The target is a bacterial oxidoreductase C-terminal domain-containing protein.

Target sequence: MPWQWSDQYDLKLQMAGIKNECDRTVLRGAPSSQRFCIFHLKEDRLHCVEAINSPQEFASGKQFIAAGARIDVERLGNPAVPLNDAIA

Starting nanobody, numbered sequentially along the chain: QVQLVESGGGSVQAGGSLRLSCAASGQNFIIFIMGWFRQAPGKEREGVAALNAFGGRTYYADSVKGRFTVSLDNAKNTVYLQMNSLKPEDTALYYCAALALVEENPGSINLEEYWGQGTQVTVSA

Here is the predicted structure of the unmutated complex.
Amino acid sequence: MPWQWSDQYDLKLQMAGIKNECDRTVLRGAPSSQRFCIFHLKEDRLHCVEAINSPQEFASGKQFIAAGARIDVERLGNPAVPLNDAIA
Amino acid sequence: QVQLVESGGGSVQAGGSLRLSCAASGQNFIIFIMGWFRQAPGKEREGVAALNAFGGRTYYADSVKGRFTVSLDNAKNTVYLQMNSLKPEDTALYYCAALALVEENPGSINLEEYWGQGTQVTVSA
């Protein structure tokens, strides 16, 4: 429960979806910037997004989960690629 | 995986000082938040002091502001809690905690909480 206090450390944590039975994680963004996402996939489909200080990416991740979108993993992990272009 | 090891707890009279230390060790990890929580008998665990490891904001519970100082030695992955002007109500089991990004295997990156076993601080009147 300690991270229910995360806003106090300039760290807004948002999470959607279910991490269970996922087979891959993809990091998008630099941890040192404190703006990044961890995406959890199963069979190239997004099942969970954890976002640090990244509300627009969090919102997109929720949409991808709901749509059952197939993900291009290399594009997802490349912050120079717009997130919507990571949909296969 | 990250292990947190606390030290520095003990007994002290009111008005005294103690310094707690907590060292993080492991492979392939990055600490984002590191700090201290405490739990007194019959009470819920509460945050005491913590900091963002990248030079961001620090947090102090209102009850310890001005008396406690949290600091981090990044080279040693060690957080400290300097506790001054201790009061009997500071008596508690003090836990070190960290939020860290850990890569255990290729393609397995997780943001996880890690906790120490706790160190007892007892302040007598």

All structures and binding effects here are computed predictions that only experiments could confirm.

The first variant changed the nanobody's arginine 57 to leucine. In CDR2, the arginine had rested against the target's Tyr9 and formed a salt bridge and a backbone hydrogen bond with Asp10. The predicted effect was neutral, so the starting design remained the reference for comparison. Leucine only grazed the target's Gln34, suggesting that the salt bridge contributed little or that small shifts elsewhere compensated.

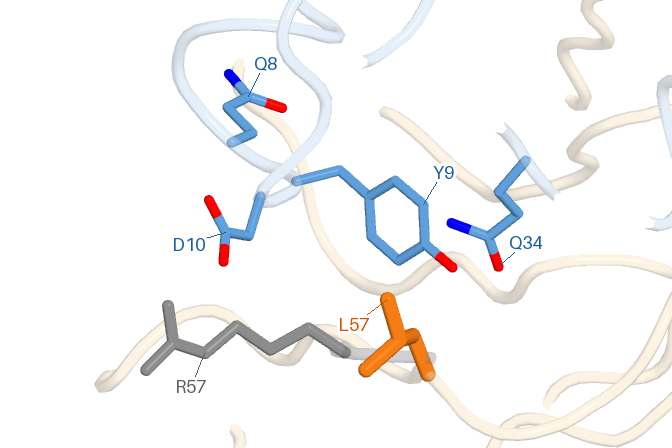
Arginine 57 to leucine near target Tyr9, Asp10 and Gln34, with the old side chain gray, the new one orange and target residues blue. Each close-up shows one of several predicted models, with close polar atoms joined by dashes; some don't hold up in repeat predictions, and the text doesn't count them.

Next came asparagine 52 to alanine, also in CDR2, where the asparagine had hydrogen-bonded to the target's Gln34 and Tyr9 backbone. This variant ranked level with the reference and was set aside. Alanine lost those bonds, but new contacts from the binder's Phe32 and Phe54 may have offset them.

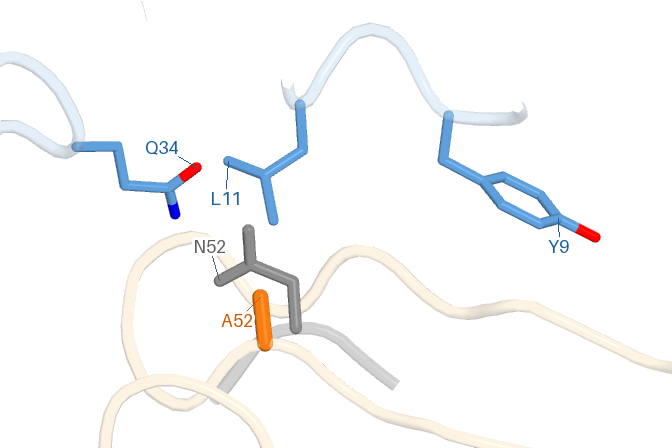
Asparagine 52 to alanine, with target Tyr9, Leu11 and Gln34.

Changing arginine 57 to asparagine revisited the contacts with target Tyr9 and Asp10. The mutation was predicted to be neutral and was not kept. Asparagine made no lasting contact with the target, further evidence that the arginine was dispensable.

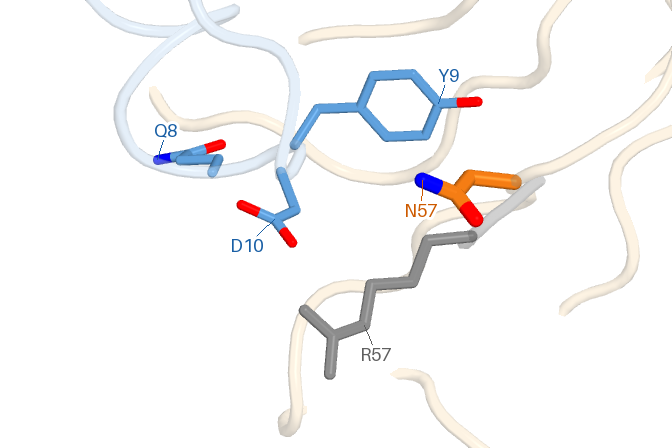
Arginine 57 to asparagine, with target Gln8, Tyr9 and Asp10.

Two CDR3 mutations followed, leucine 101 to tryptophan and glycine 107 to leucine. Leu101 had touched the target's Pro31 and Ile38, while Gly107 had made backbone hydrogen bonds with Thr25. The pair ranked worse. The complex could not be modelled reliably, and although the added bulk may have crowded the interface, neither mutation could be singled out.

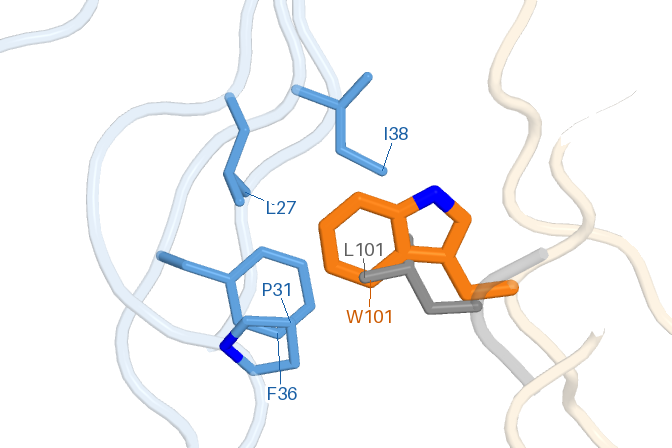
Leucine 101 to tryptophan, with target Leu27, Pro31, Phe36 and Ile38.

In CDR1, a variant changed phenylalanine 32 to aspartate, replacing a ring that lay against the target's Pro31 and Phe36. The predicted effect was strongly negative. No dependable binding position emerged, plausibly because a charged group is costly to bury against such a nonpolar surface.

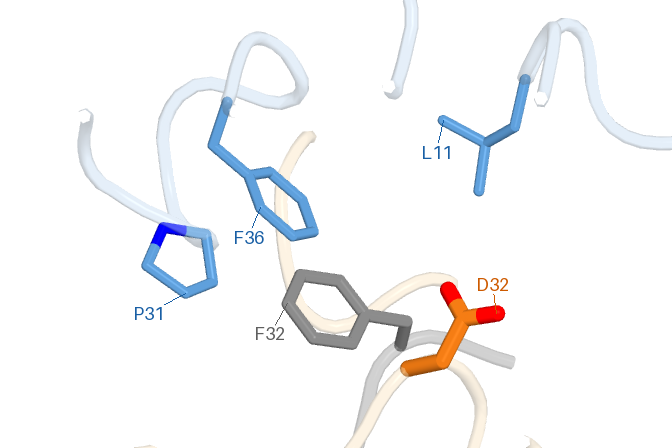
Phenylalanine 32 to aspartate, with target Leu11, Pro31 and Phe36.

Phenylalanine 32 to histidine was then combined with arginine 57 to tyrosine, altering the residues facing target Pro31 and Phe36 and target Tyr9 and Asp10, respectively. This combination was predicted to be deleterious, and its placement was uncertain. Since position 57 had tolerated other changes, the more polar ring at 32 was the likelier cause, though tyrosine was never tested alone.

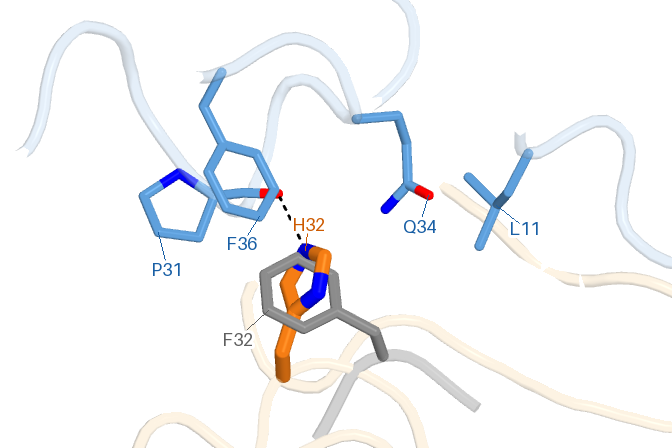
Phenylalanine 32 to histidine, with target Leu11, Pro31, Gln34 and Phe36.

Another variant paired glycine 56 to arginine with glutamate 113 to proline. Gly56 in CDR2 had only brushed the target's Asp10, while Glu113 in CDR3 had touched Pro2 and hydrogen-bonded to Trp3. The ranking hardly moved, and the reference stayed. Neither new residue held a contact with the target, so the glutamate's interactions appeared expendable.

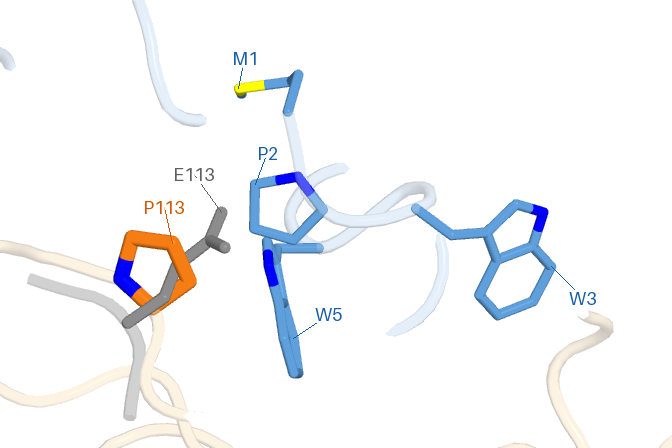
Glutamate 113 to proline, with target Met1, Pro2, Trp3 and Trp5.

Phenylalanine 32 to leucine again replaced the ring beside target Pro31 and Phe36. It ranked better and became the reference. Leucine kept the Phe36 contact, while the binder's Phe54 gained a backbone hydrogen bond to target Gln34 and its Leu111 reached target Ile38 and Glu50. A smaller side chain that was still hydrophobic probably let the surrounding loops settle more snugly.

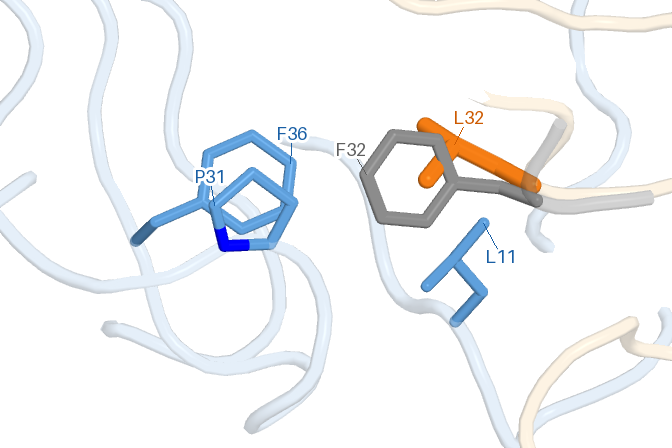
Phenylalanine 32 to leucine, with target Leu11, Pro31 and Phe36.

On that background came glycine 107 to aspartate, at a position that had engaged the target's Thr25 through backbone hydrogen bonds. The predicted effect was positive, and the mutation was carried forward. Aspartate preserved those bonds and added a salt bridge to the neighboring target Arg24. The gain likely came from adding a complementary charge without disturbing the backbone pairing along this strand.

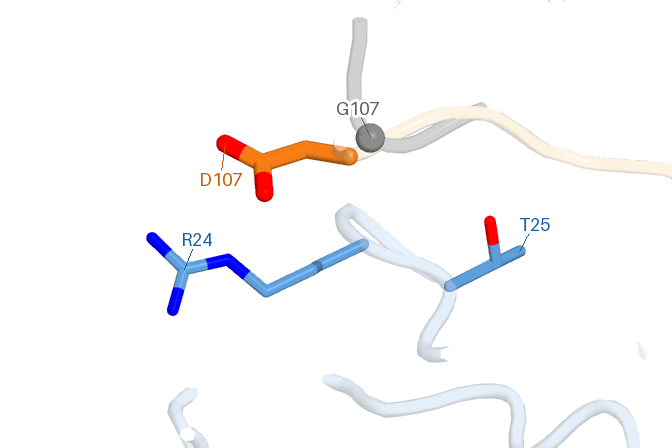
Glycine 107 to aspartate, with target Arg24 and Thr25.

The next variant changed leucine 99 to phenylalanine and leucine 101 to phenylalanine, both in CDR3. Leu99 had touched the target's Trp3, and Leu101 its Leu27, Pro31 and Ile38. Together they were predicted to be beneficial, and both joined the reference. Phe99 met target Trp5 and Leu11, while Phe101 kept the leucine's partners and added Phe36. The binder's Pro106 and Ser108 also gained backbone hydrogen bonds to target Thr25. The rings may have filled the hydrophobic surface more completely, though their separate contributions were unknown.

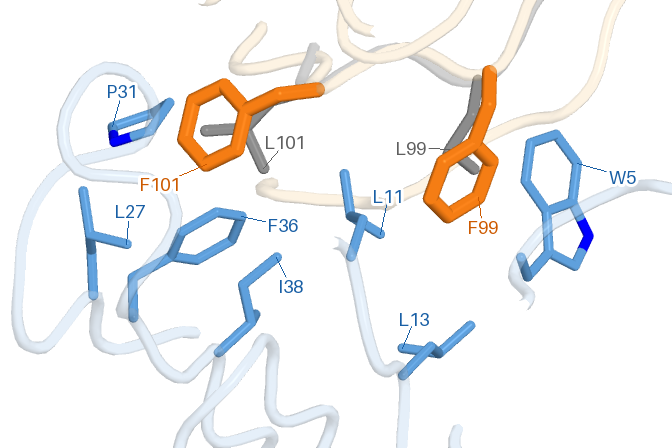
Leucine 99 to phenylalanine and leucine 101 to phenylalanine, with target Trp5, Leu11, Leu27, Pro31, Phe36 and Ile38.

Back in CDR2, phenylalanine 54 to asparagine accompanied glycine 56 to asparagine. Phe54 had leaned on the target's Ser32 and Gln34, and Gly56 had skimmed Asp10. With a neutral predicted effect, the pair was not adopted. Asn54 touched target Gln34 and hydrogen-bonded to the Ser33 backbone, while Asn56 found no stable partner. This polar patch seemed not to need an aromatic ring.

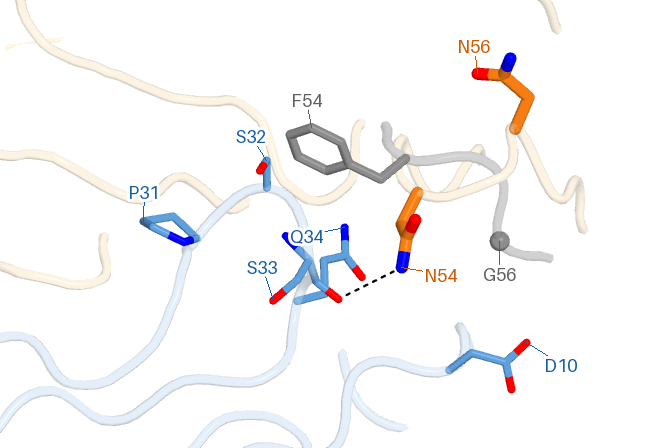
Phenylalanine 54 to asparagine and glycine 56 to asparagine, with target Asp10, Ser32, Ser33 and Gln34.

Phenylalanine 54 to serine was tried with arginine 57 to leucine. The ring had contacted target Ser32 and Gln34, and the arginine by now touched Gln8 and Asp10. The variant ranked about even, leaving the reference unchanged. Ser54 stayed against target Gln34 and Leu57 lay against Tyr9 and Asp10, again suggesting that both positions were permissive.

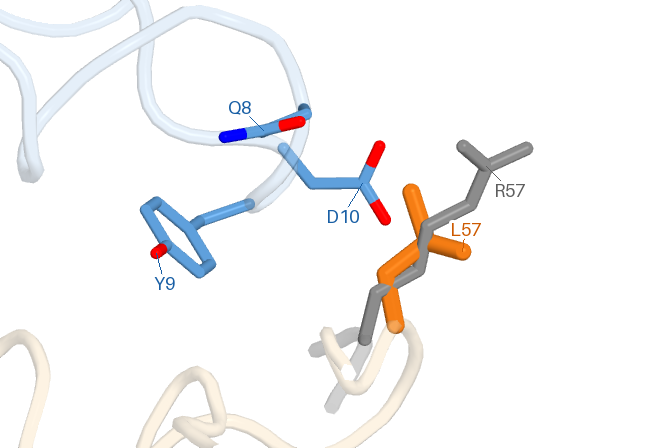
Arginine 57 to leucine, with target Gln8, Tyr9 and Asp10.

A CDR3 variant combined proline 106 to valine with leucine 111 to tyrosine. The proline's backbone had hydrogen-bonded to target Thr25, and the leucine had nestled against Phe36, Ile38 and Ile52. It ranked far worse and yielded no trustworthy complex. Losing proline could have loosened the loop, or tyrosine could have been too large and polar for the leucine's site.

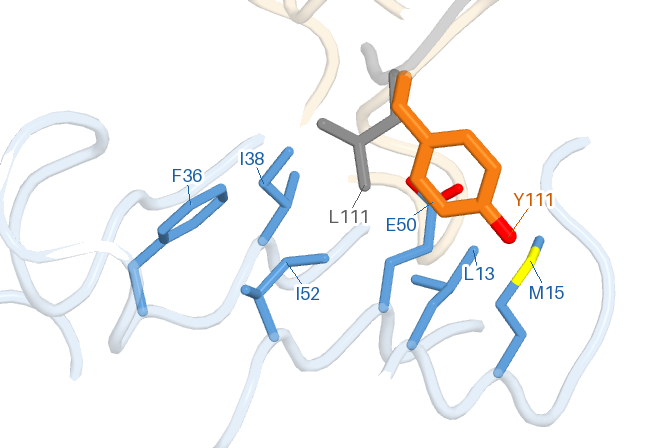
Leucine 111 to tyrosine, with the variant laid onto the earlier design's pose near target Phe36, Ile38, Glu50 and Ile52.

Leucine 111 to tyrosine appeared again, now with alanine 50 to methionine in CDR2. Ala50 had sat against the target's Trp3 and Tyr9, and Leu111 against Phe36, Ile38 and Ile52. This pair was predicted to be strongly deleterious, with the binding arrangement again unresolved. The shared tyrosine was the natural suspect, although methionine might also have crowded the target's aromatic residues.

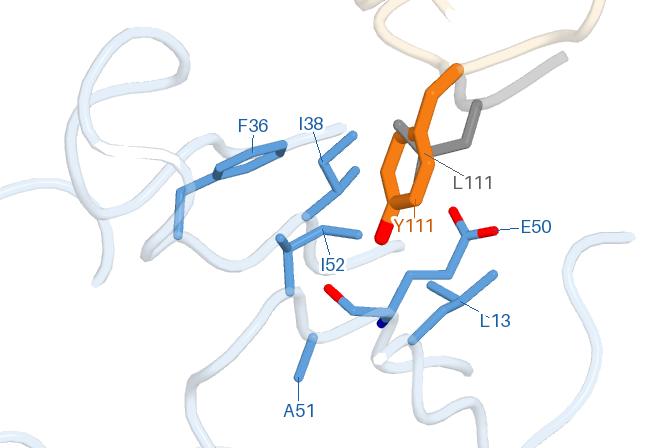
Leucine 111 to tyrosine, with target Leu13, Phe36, Ile38, Glu50 and Ile52.

Then came phenylalanine 54 to lysine with serine 108 to arginine. Phe54 had touched target Ser32 and Gln34, while Ser108 in CDR3 had bonded to Thr25 through its backbone. The variant ranked better and took over as the reference. Lys54 contacted target Ser33 and Gln34 and hydrogen-bonded to the Ser33 backbone, Arg108 kept the Thr25 bond, and the binder's Leu32 picked up target Gln34. Asn54 had made a similar hydrogen bond with no net benefit, so the contacts did not fully explain the gain or assign it to either mutation.

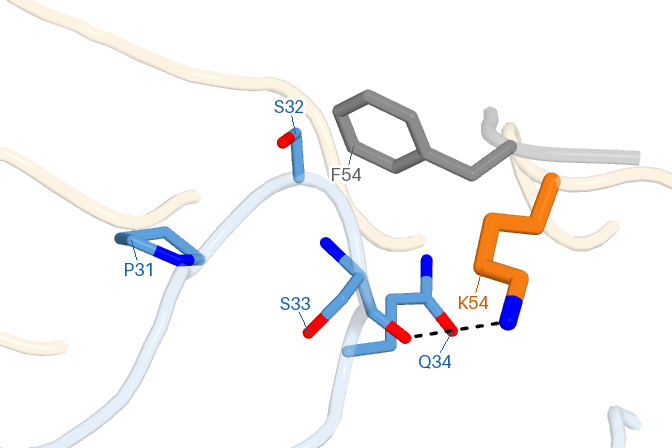
Phenylalanine 54 to lysine, with target Pro31, Ser32, Ser33 and Gln34.

Leucine 32 to arginine was paired with aspartate 107 to methionine. Leu32 had contacted the target's Leu11, Gln34 and Phe36, and Asp107 had bridged to Arg24 and bonded to Thr25. The predicted effect was large and negative. Arg32 hydrogen-bonded to the backbone of target Pro31 and Ser33 but left Phe36, and the binder's Lys54 lost hold of target Ser33. Met107 kept the Thr25 bonds but could not form the salt bridge. Putting charge at a hydrophobic site and removing it from a complementary one may both have hurt.

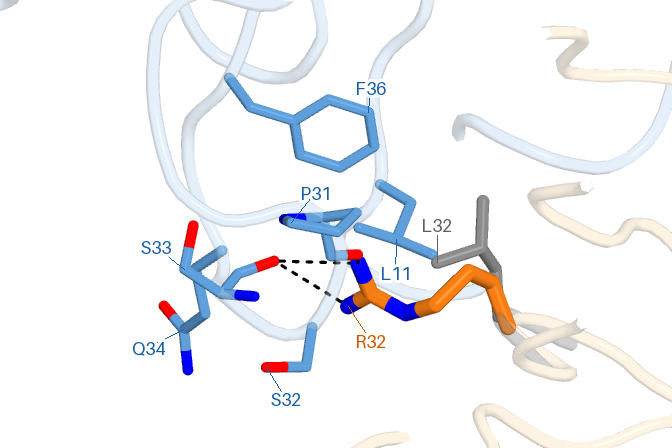
Leucine 32 to arginine, with target Leu11, Pro31, Ser33, Gln34 and Phe36.

The best design overall carried Leu32, Lys54, Phe99, Phe101, Asp107 and Arg108. It ranked far better than the starting nanobody, and its interface was predicted with confidence.

Final sequence: QVQLVESGGGSVQAGGSLRLSCAASGQNFIILIMGWFRQAPGKEREGVAALNAKGGRTYYADSVKGRFTVSLDNAKNTVYLQMNSLKPEDTALYYCAAFAFVEENPDRINLEEYWGQGTQVTVSA

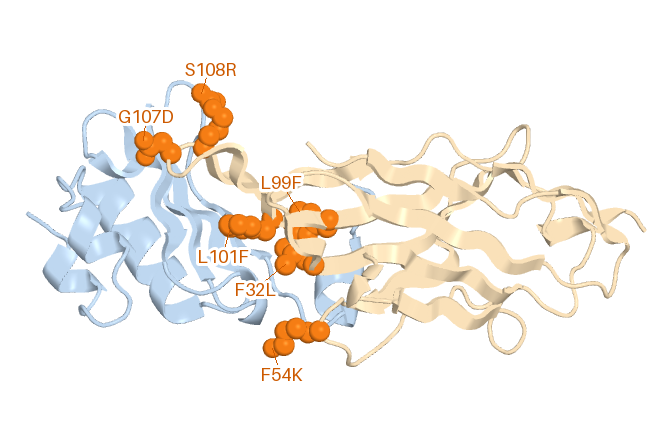
The final complex, with the target pale blue, the binder pale orange and side chains that differ from the start as orange spheres.

For this target, the predictions favored hydrophobic side chains of well-matched size at the core of the interface. These were leucine at binder position 32 against target Phe36, phenylalanines at 99 and 101 (tested together) over the surface running from target Trp3 and Leu11 to Leu27 and Ile38, and leucine at 111 against target Phe36, Ile38 and Ile52. They also favored backbone hydrogen bonds from binder residues 106 to 109 to target Thr25, with aspartate at 107 facing target Arg24.

Binder positions 52, 54, 56, 57 and 113 appeared more forgiving, and lysine at 54 with arginine at 108 was favored as a pair. The predictions argued against charged or polar residues at 32. With less certainty, since each came alongside another mutation, they also disfavored tryptophan at 101, tyrosine at 111 and nonpolar side chains at 107.